User: The target is a Rap1a immunity protein domain-containing protein from Rhodobacterales: MPRVNLALFMALIWPHTSFGAESPDFPVVHGRRPVVAEPFLRTGDAVALCLRRERQSQDYCNGLVRGYADYVVIRKKACIPATVTPQELVAVFAGPHVVVSTGYIDDLPAFETAVEMFISHFPCD

The starting nanobody, numbered sequentially along its chain, is: QLQLVESGGGLVQAGGSMRLSCAASRNVDFDPQGWHRQAPGKQRELVAKISSGGTSAADSVKGRFTISRDNTKNTVYLQMNSLKVEDTAVYYCAAFWFRKFTFYWGQGTQVTVSS

The two are predicted to dock like this:
């Protein structure tokens, strides 16, 4: 069998030019402000959802609260110890449920309520 | 700490109008604020409230009472129109202070509606 130089064969078939790798563009999509809908989840609805016993509501609540907690930690607004469990975060967020019944905070953005609750319970020194 | 001072109460004839004011001793732009009332022998009830999420009023006063806020003056107003004798009460300003997780109350102002 004749010896074939595999390196020369690959060089003759395969171009040596570096293939420029471009990341896929993600198109910028401009949102339109809703005419009649609120763009945010309200505290009353979020707390009620976190108090439901069904699994889908609990999973949604855990994700919601985790996102709020991440914001306050990353933005250095609160100092949440690594030992705090997801259940403890939900308990802190849902703690205002007795105040929701007064009608004072039920229409606040749930995000603003979470920020204030986490700052209050997990202050930075 | 936070102090709330009500003003504008008094005697008014049925069908008349009155405006209550609640001045806060510090900036409360984020804190929910409201007006409550307590008629003789009755429990204190929420009348109207204002927050960053909007305003609301109790069904008994909806369309007649309007709450508003002037953040440049740290003052909340209750405009009361088409007053009825049953609106006679002591009116209290309140704020929910998130940082302390508590309500702060004014001293109250008497509103008396005569027929």
């Amino acid at each position: 069998m004749p010896r074939v130089n595999l390196a020369l064969f690959m060089a003759l078939i395969w171009p040596h030019t570096s293939f420029g790798a471009e990341s896929p563009d993600f198109p910028v999509v401009h949102g339109r402000r809703p005419v009649v809908a609120e763009p945010f989840l309200r505290t009353g609805d979020a707390v009620a959802l976190c108090l439901r016993r069904e699994r889908q509501s609990q999973d949604y609540c855990n994700g919601l609260v985790r996102g709020y907690a991440d914001y306050v930690v990353i933005r250095k607004k609160a100092c949440i110890p690594a030992t705090v469990t997801p259940q403890e975060l939900v308990a802190v967020f849902a703690g205002p449920h007795v105040v929701v019944s007064t009608g004072y905070i039920d229409d606040l953005p749930a995000f603003e309520t979470a920020v204030e609750m986490f700052i209050s319970h997990f202050p930075c020194d | 700490q936070l102090q709330l001072v009500e003003s504008g109460g008094g005697l008014v004839q049925a069908g008349g109008s009155m405006r209550l004011s609640c001045a806060a001793s510090r900036n409360v732009d984020f804190d929910p604020q409201g007006w409550h009332r307590q008629a003789p022998g009755k429990q204190r009830e929420l009348v109207a409230k204002i927050s960053s999420g909007g305003t609301s009023a109790a069904d008994s006063v909806k369309g007649r009472f309007t709450i508003s806020r002037d953040n440049t003056k740290n003052t909340v107003y209750l405009q009361m129109n088409s007053l009825k004798v049953e609106d006679t009460a002591v009116y209290y300003c309140a704020a929910f202070w998130f940082r302390k997780f508590t309500f702060y109350w004014g001293q109250g102002t008497q509103v008396t509606v005569s027929s």

Model: Every structure and binding outcome here comes from prediction, not measurement.

User: Binder Ser52 in CDR2 hydrogen-bonds to target Glu112, and binder Phe103 in CDR3 rests against target Tyr104. Quick check on Ser52→Asn/Phe103→Leu: gain, loss, or wash?

Model: A predicted gain, so this candidate becomes the incumbent, the base for further edits. Asn52 keeps the hydrogen bond and fits more closely against Glu112, perhaps through its longer reach, while Leu103 still meets Tyr104. Neither edit can be credited alone.

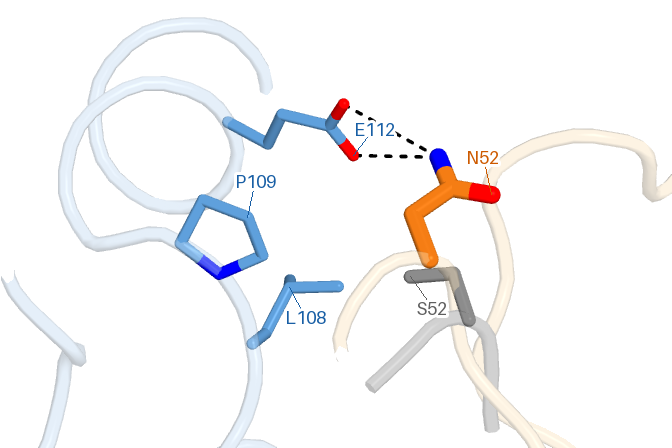
Ser52→Asn, with the old side chain gray, the new one orange, and target Leu108, Pro109 and Glu112 blue. Dashes in these pictures mark polar contacts in a single prediction; only those that persist from model to model count as bonds in the text.

User: Binder Pro32 in CDR1 touches target Tyr104, while binder Gly54 in CDR2 has no steady partner. Does Pro32→Val/Gly54→Tyr help or hurt?

Model: It hurts predicted binding, and the incumbent stays. The candidate cannot be placed reliably on the target, so contacts offer no explanation.

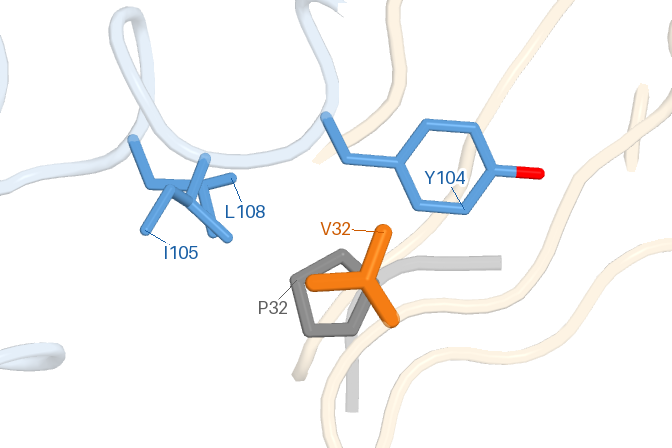
Pro32→Val beside target Tyr104, Ile105 and Leu108.

User: In CDR3, Phe101 lies against target Pro96, His97, Val100, Ile105 and Met117, and Leu103 against target Tyr104. Should Phe101→Met/Leu103→Phe go into affinity maturation?

Model: No; it seems to undermine modelled binding, leaving the new contacts uncertain. Methionine may cover that broad patch less well than a ring, though undoing the earlier leucine edit could also matter.

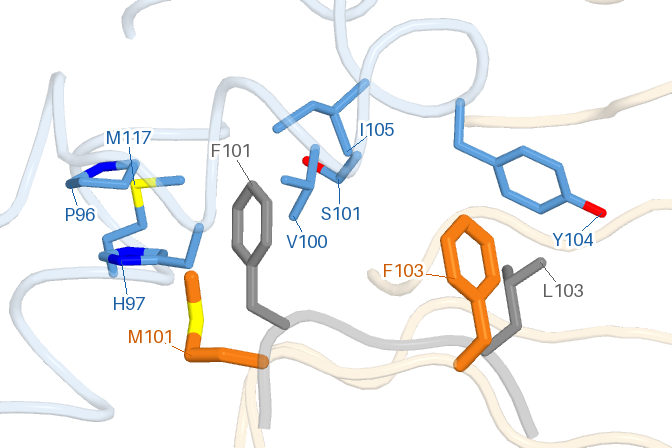
Phe101→Met/Leu103→Phe with target His97, Tyr104, Ile105 and Met117.

User: Binder Gln33 grazes target Tyr104, and the backbone of binder Gly53 hydrogen-bonds to target Arg42. How does Gln33→Thr/Gly53→Ala affect recognition?

Model: Predicted recognition looks essentially the same, and neither edit is kept. Thr33 remains marginal, while Ala53 trades the hydrogen bond for contact with target Leu108, possibly an even exchange.

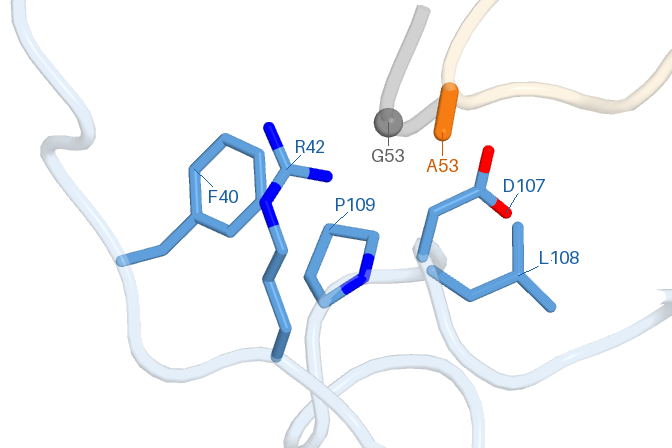
Gly53→Ala near target Phe40, Arg42 and Leu108.

User: In CDR3, Phe98 spans target Ile105, Leu108, Thr113, Glu116 and Met117, and Leu103 meets target Tyr104. Is Phe98→Asn/Leu103→Trp favourable?

Model: No, the prediction is strongly unfavourable, with no dependable bound structure. A small polar amide probably cannot replace a ring on this largely nonpolar surface, and tryptophan may crowd Tyr104.

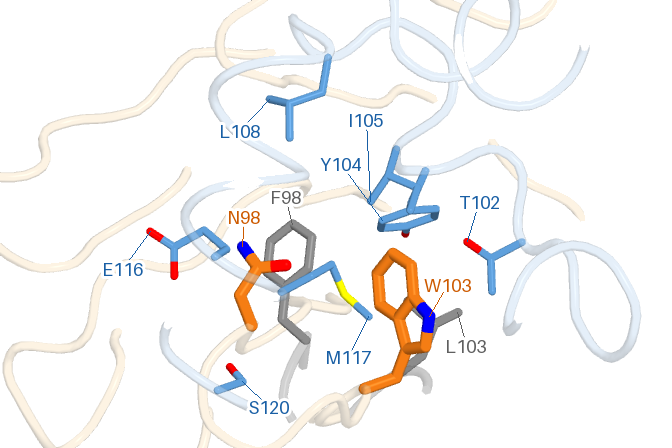
Phe98→Asn/Leu103→Trp laid onto the incumbent's pose, with target Tyr104, Ile105, Leu108 and Met117.

User: Binder Phe96 contacts target Thr102, Tyr104 and Ile105. Binder Phe98 and Phe101 share target Ile105 and Met117, and binder Gly53 bonds to target Arg42. Gly53→Met/Phe96→Trp/Phe98→Gly/Phe101→Val: gain, loss, or wash?

Model: A computed loss, with the interface unresolved. Removing two CDR3 rings plausibly costs hydrophobic contact that a larger ring at 96 cannot restore.

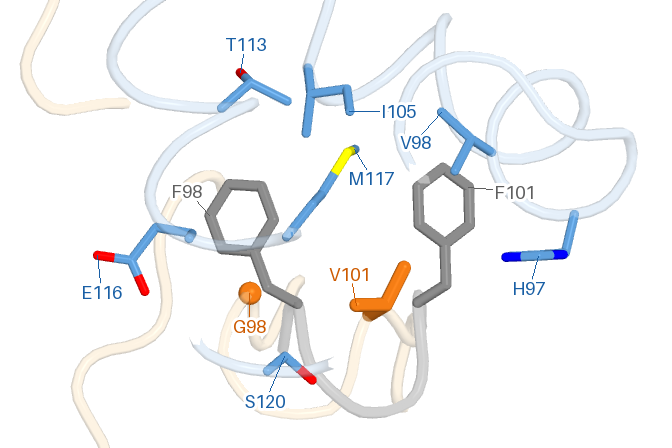
Phe98→Gly/Phe101→Val facing target His97, Ile105, Glu116 and Met117.

User: Gln33 and Gly34 in CDR1 only brush target Tyr104. Does Gln33→Trp/Gly34→Val help or hurt?

Model: It hurts in the prediction. No clear binding arrangement emerges, so it is only a guess that the added bulk crowds Tyr104 or distorts the nanobody.

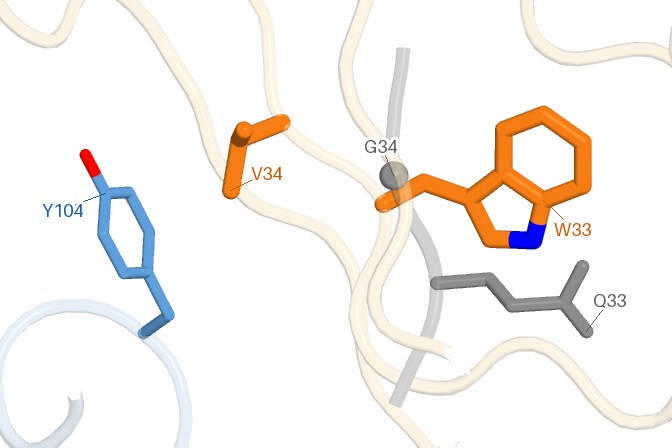
Gln33→Trp/Gly34→Val beside target Tyr104.

User: Binder Phe30 skims target Glu116, and binder Leu103 leans on target Tyr104. Should Phe30→Asn/Leu103→Thr go forward?

Model: No; it is expected to weaken binding. The new contacts are unclear, but threonine, shorter and more polar than leucine, may cover the tyrosine poorly.

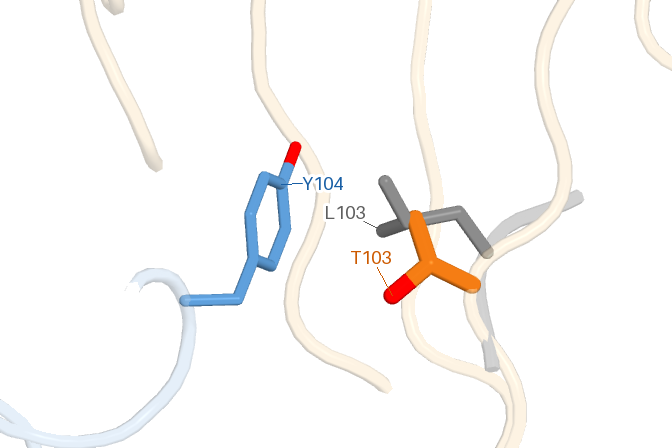
Leu103→Thr next to target Tyr104.

User: Binder Phe96 and Leu103 both touch target Tyr104, with Phe96 also reaching target Thr102 and Ile105. What does Phe96→Leu/Leu103→Arg do to recognition?

Model: Predicted recognition suffers, and the binder's position becomes uncertain. Losing a ring and adding a charge may spoil the nonpolar surroundings of Tyr104.

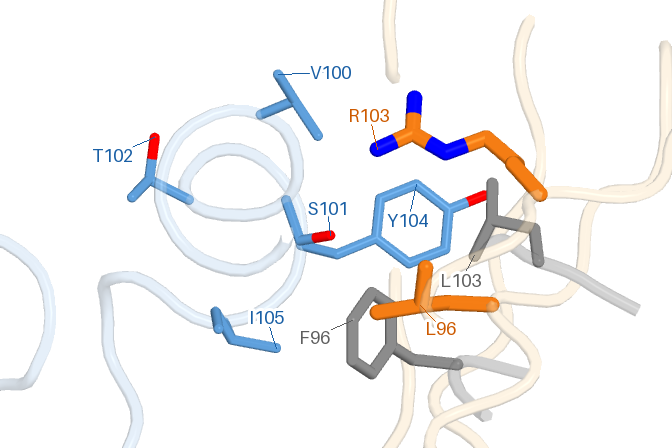
Phe96→Leu/Leu103→Arg with target Thr102, Tyr104 and Ile105.

User: Binder Gly34 scarcely reaches target Tyr104, while binder Phe96, Phe98 and Phe101 gather around target Ile105. Is Gly34→Tyr/Phe96→His/Phe98→Ile/Phe101→Tyr a favourable change?

Model: No, it is computed to be very unfavourable, without a trustworthy placement. Added polarity and altered shapes may disrupt the phenylalanine cluster, and tyrosine may not fit at 34.

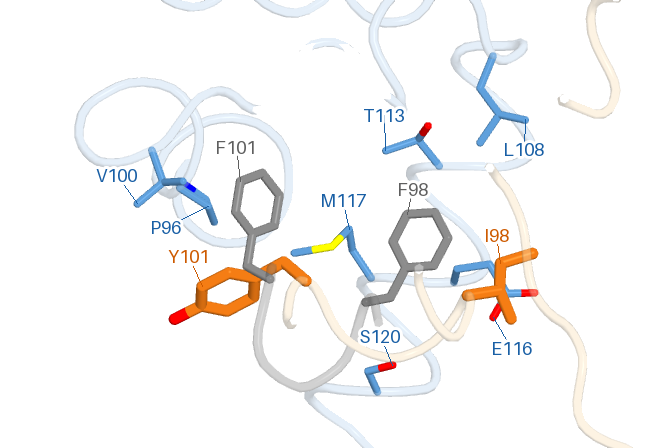
Phe98→Ile/Phe101→Tyr laid onto the incumbent's pose, with target Pro96, Leu108, Glu116 and Met117.

User: In CDR2, Lys49 hydrogen-bonds to the backbone of target Gly103, and Ser51 lightly touches target Asp107 and Leu108. Lys49→Glu/Ser51→Ile: gain, loss, or wash?

Model: A large predicted loss. No contacts can be assigned, but glutamate cannot donate lysine's hydrogen bond and is probably repelled by target Asp106 and Asp107. Isoleucine's share is unknown.

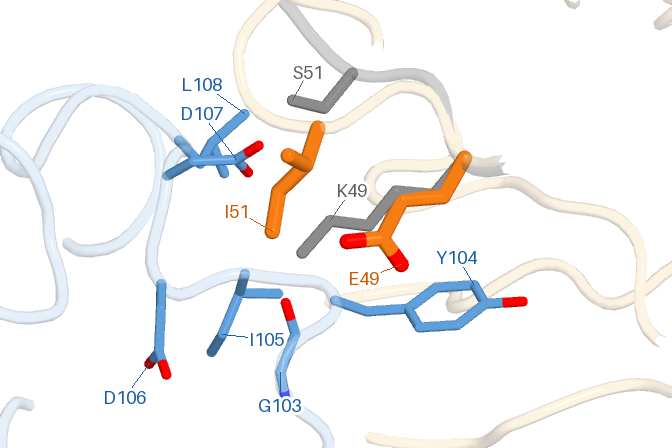
Lys49→Glu/Ser51→Ile laid onto the incumbent's pose, with target Gly103, Asp106, Asp107 and Leu108.

User: With binder Ser51 still at the fringe of target Asp107 and Leu108, and binder Leu103 on target Tyr104, does Ser51→Arg/Leu103→Tyr help or hurt?

Model: It hurts modelled binding badly, leaving no settled geometry. Arginine may suit the surface around Leu108 poorly despite nearby acids, or tyrosine may fit worse than leucine at 103.

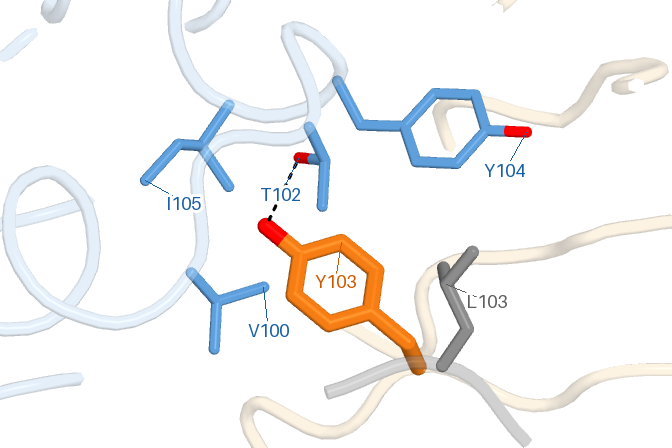
Leu103→Tyr near target Thr102, Tyr104 and Ile105.

User: Binder Gly34 and Leu103 border target Tyr104, binder Asn52 bonds to target Glu112, and binder Phe101 covers the patch around target Met117. Should Gly34→Ala/Asn52→Tyr/Phe101→Thr/Leu103→Tyr enter affinity maturation?

Model: No; it seems to undermine predicted binding severely. The complex is too uncertain to read, though losing both the amide at 52 and the ring at 101 is a plausible cause.

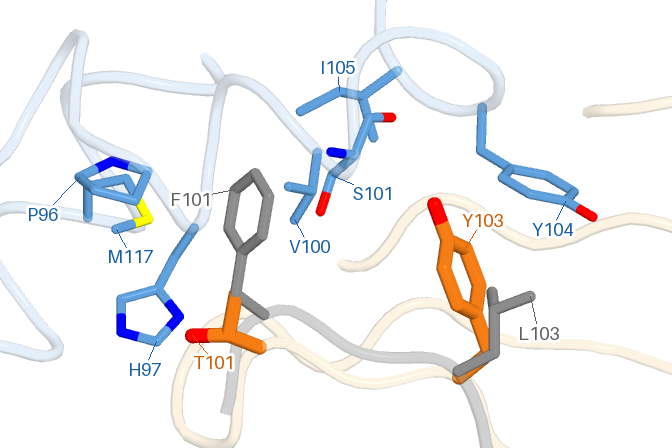
Phe101→Thr/Leu103→Tyr with target His97, Tyr104, Ile105 and Met117.

User: Binder Phe30 makes only glancing contact with target Glu116, as binder Ser51 does with target Asp107 and Leu108. How does Phe30→Ser/Ser51→Phe affect recognition?

Model: Predicted recognition improves greatly, making this the incumbent. Phe51 lies across target Leu108 and the helix bearing Glu112, Thr113 and Glu116, while Ser30 stays peripheral. The ring probably fills unused space against the leucine and the carbon portions of those polar side chains, though its effect is not isolated.

Elsewhere, binder Lys49 moves its hydrogen bond to the backbone of target Tyr104, binder Leu46 leaves that tyrosine, and binder Asn52 loses its hydrogen bond to Glu112.

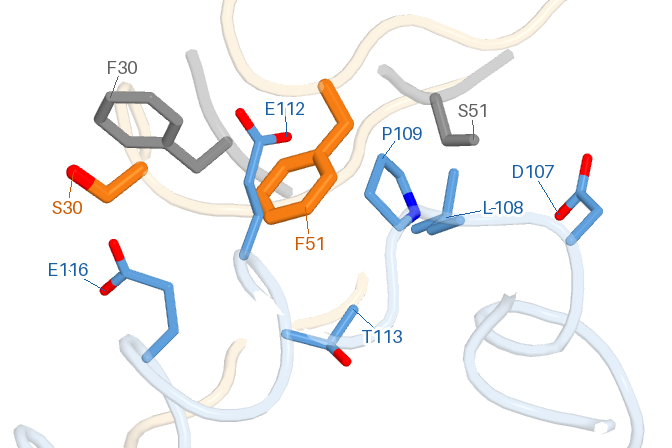
Phe30→Ser/Ser51→Phe with target Leu108, Glu112, Thr113 and Glu116.

User: Binder Ser30, Gln33 and Arg99 graze target Glu116, Tyr104 and Ser120 respectively, while binder Phe98 presses on target Thr113, Glu116 and Met117. Is Ser30→Thr/Gln33→Asn/Phe98→Tyr/Arg99→Lys favourable?

Model: No, these conservative edits are predicted to be highly unfavourable, and no credible complex results. Position 98 is the most engaged, so a poorly accommodated hydroxyl there is one suspect.

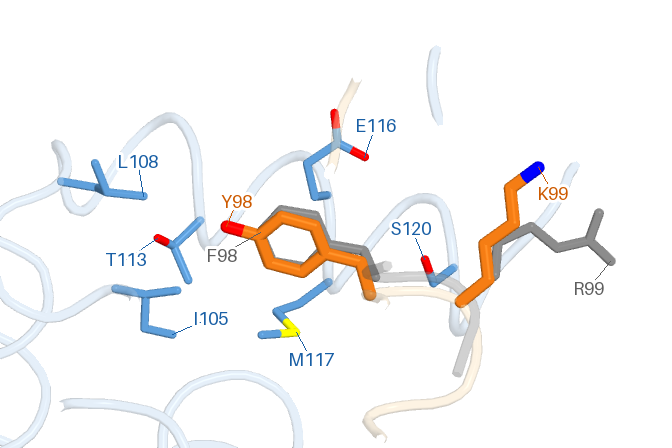
Phe98→Tyr/Arg99→Lys beside target Thr113, Glu116, Met117 and Ser120.

User: Binder Lys49 bonds to the backbone of target Tyr104 and forms a salt bridge with target Asp107. Binder Phe96 and Leu103 touch that tyrosine, and binder Phe98 sits on the target helix. Lys49→His/Phe96→Leu/Phe98→His/Leu103→Ile: gain, loss, or wash?

Model: A heavy computed loss, with contacts undetermined. Histidine, shorter and mostly neutral, probably cannot maintain the salt bridge, and CDR3 loses two phenyl rings at once.

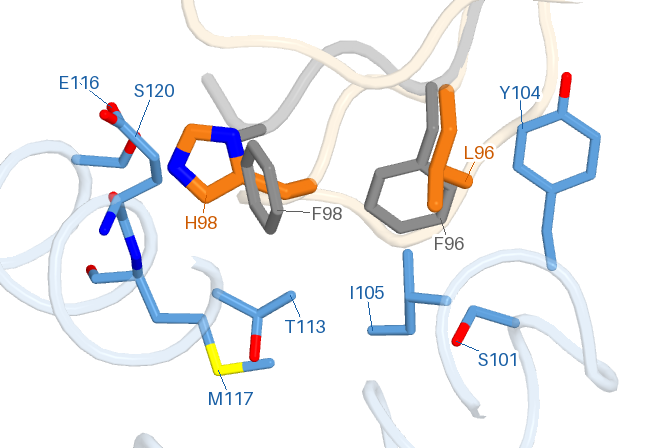
Phe96→Leu/Phe98→His laid onto the incumbent's pose, with target Tyr104, Ile105, Thr113 and Met117.

User: Binder Pro32 touches target Tyr104 and Leu108, binder Gln33 brushes that tyrosine, and binder Gly54 and Ser56 lack steady partners. Should Pro32→Val/Gln33→Val/Gly54→Tyr/Ser56→Lys go forward?

Model: Yes; it seems to boost predicted binding, and all four edits join the incumbent. The valines keep their predecessors' contacts. Tyr54 reaches a hydrophobic patch of target Phe40, Leu108 and Pro109, and Lys56 forms a salt bridge with target Asp107. Binder Asn52 also regains its hydrogen bond to target Glu112.

The wider CDR2 footprint is the likely reason. Yet Pro32→Val/Gly54→Tyr fares worse as a pair on the earlier incumbent, so its value apparently depends on context, perhaps Phe51 or Lys56.

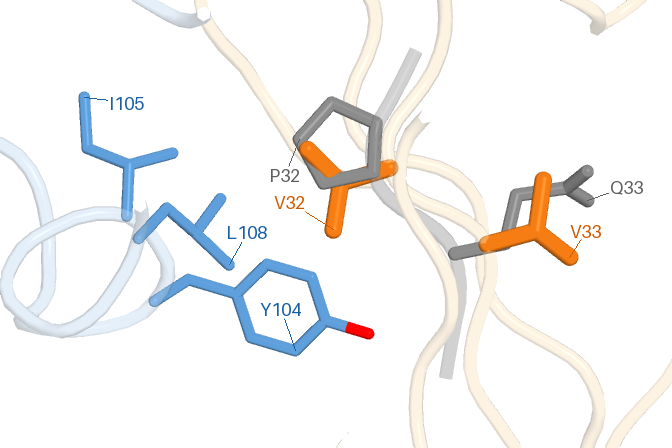
Pro32→Val/Gln33→Val beside target Tyr104, Ile105 and Leu108.

User: Binder Asn52 bonds to target Glu112, binder Tyr54 covers the patch at target Phe40, and binder Phe98 and Phe101 share target Ile105 and Met117. Does Asn52→Glu/Tyr54→Leu/Phe98→Leu/Phe101→Pro help or hurt?

Model: It hurts sharply in the prediction, and the bound arrangement is unreliable. Glu52 probably repels Glu112, three rings disappear, and proline may bend CDR3 out of shape.

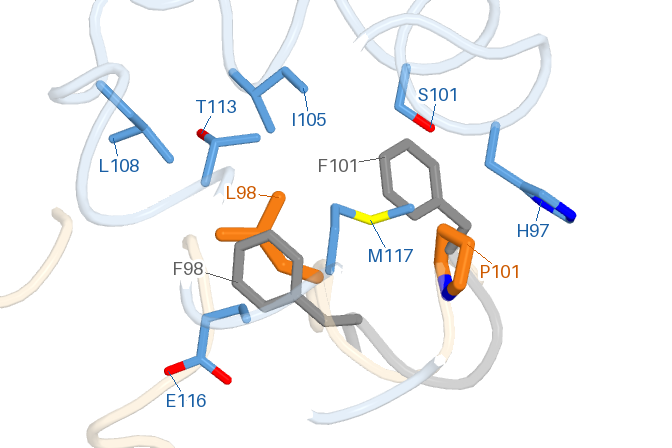
Phe98→Leu/Phe101→Pro with target His97, Ile105, Thr113 and Met117.

User: Binder Ser30 hardly reaches target Glu116, while binder Phe101 contacts target His97, Val98, Ser101, Ile105 and Met117. What does Ser30→His/Phe101→Ser do to recognition?

Model: Predicted recognition suffers, so the incumbent stays. His30 rests against Glu116 and hydrogen-bonds to it, and binder Arg99 gains contact with target Ser120, but the binder's new Ser101 retains only target His97. The added contacts apparently cannot repay the lost hydrophobic coverage.

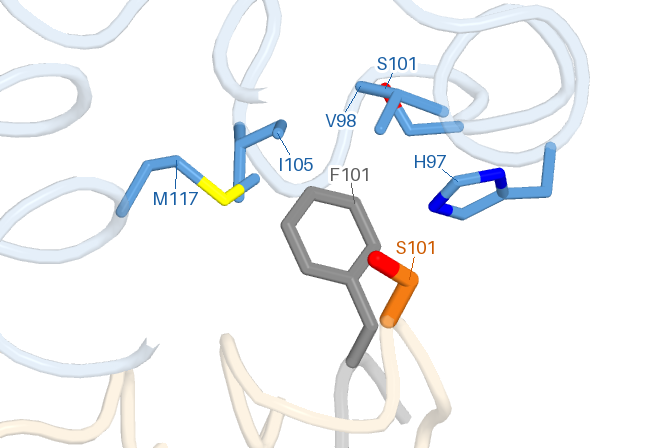
Binder Phe101→Ser facing target His97, Val98, Ile105 and Met117.

User: Which design is best overall?

Model: The incumbent carrying Phe30→Ser/Pro32→Val/Gln33→Val/Ser51→Phe/Ser52→Asn/Gly54→Tyr/Ser56→Lys/Phe103→Leu. It is predicted to bind far better than the start, with a confidently modelled interface.

Its sequence is: QLQLVESGGGLVQAGGSMRLSCAASRNVDSDVVGWHRQAPGKQRELVAKIFNGYTKAADSVKGRFTISRDNTKNTVYLQMNSLKVEDTAVYYCAAFWFRKFTLYWGQGTQVTVSS

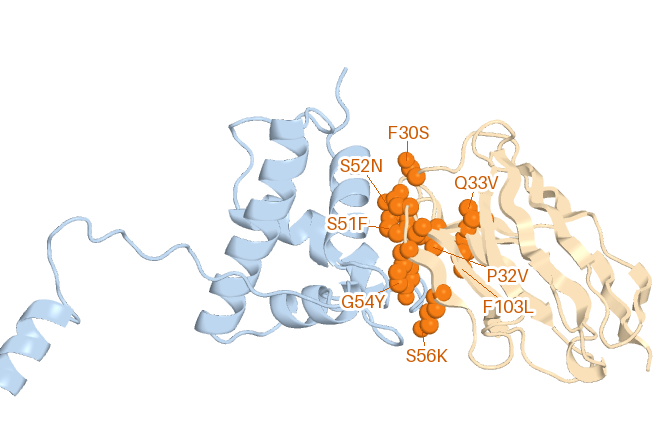
The whole final complex, with the target pale blue, the binder pale orange, and side chains that differ from the start as orange spheres.

User: What does this target want from a binder?

Model: The predictions favour broad hydrophobic coverage of the target's Tyr104, Ile105 and Leu108 loop and its neighbouring helices. In CDR3, that means phenylalanines at 96, 98 and 101. Binder Val32, Leu103 and framework His36 help surround Tyr104, with His36 adding a hydrogen bond.

In CDR2, they favour aromatic rings at 51 and 54 around target Leu108, an amide at 52 for target Glu112, and lysines at 49 and 56 for target Asp107.

They disfavour candidates that put acids at binder positions 49 or 52, enlarge Gly34, or replace the CDR3 phenylalanines or Leu103. Because the edits come in groups, each single-position preference is an inference, and an edit that loses in one setting may be worth revisiting once its neighbours change.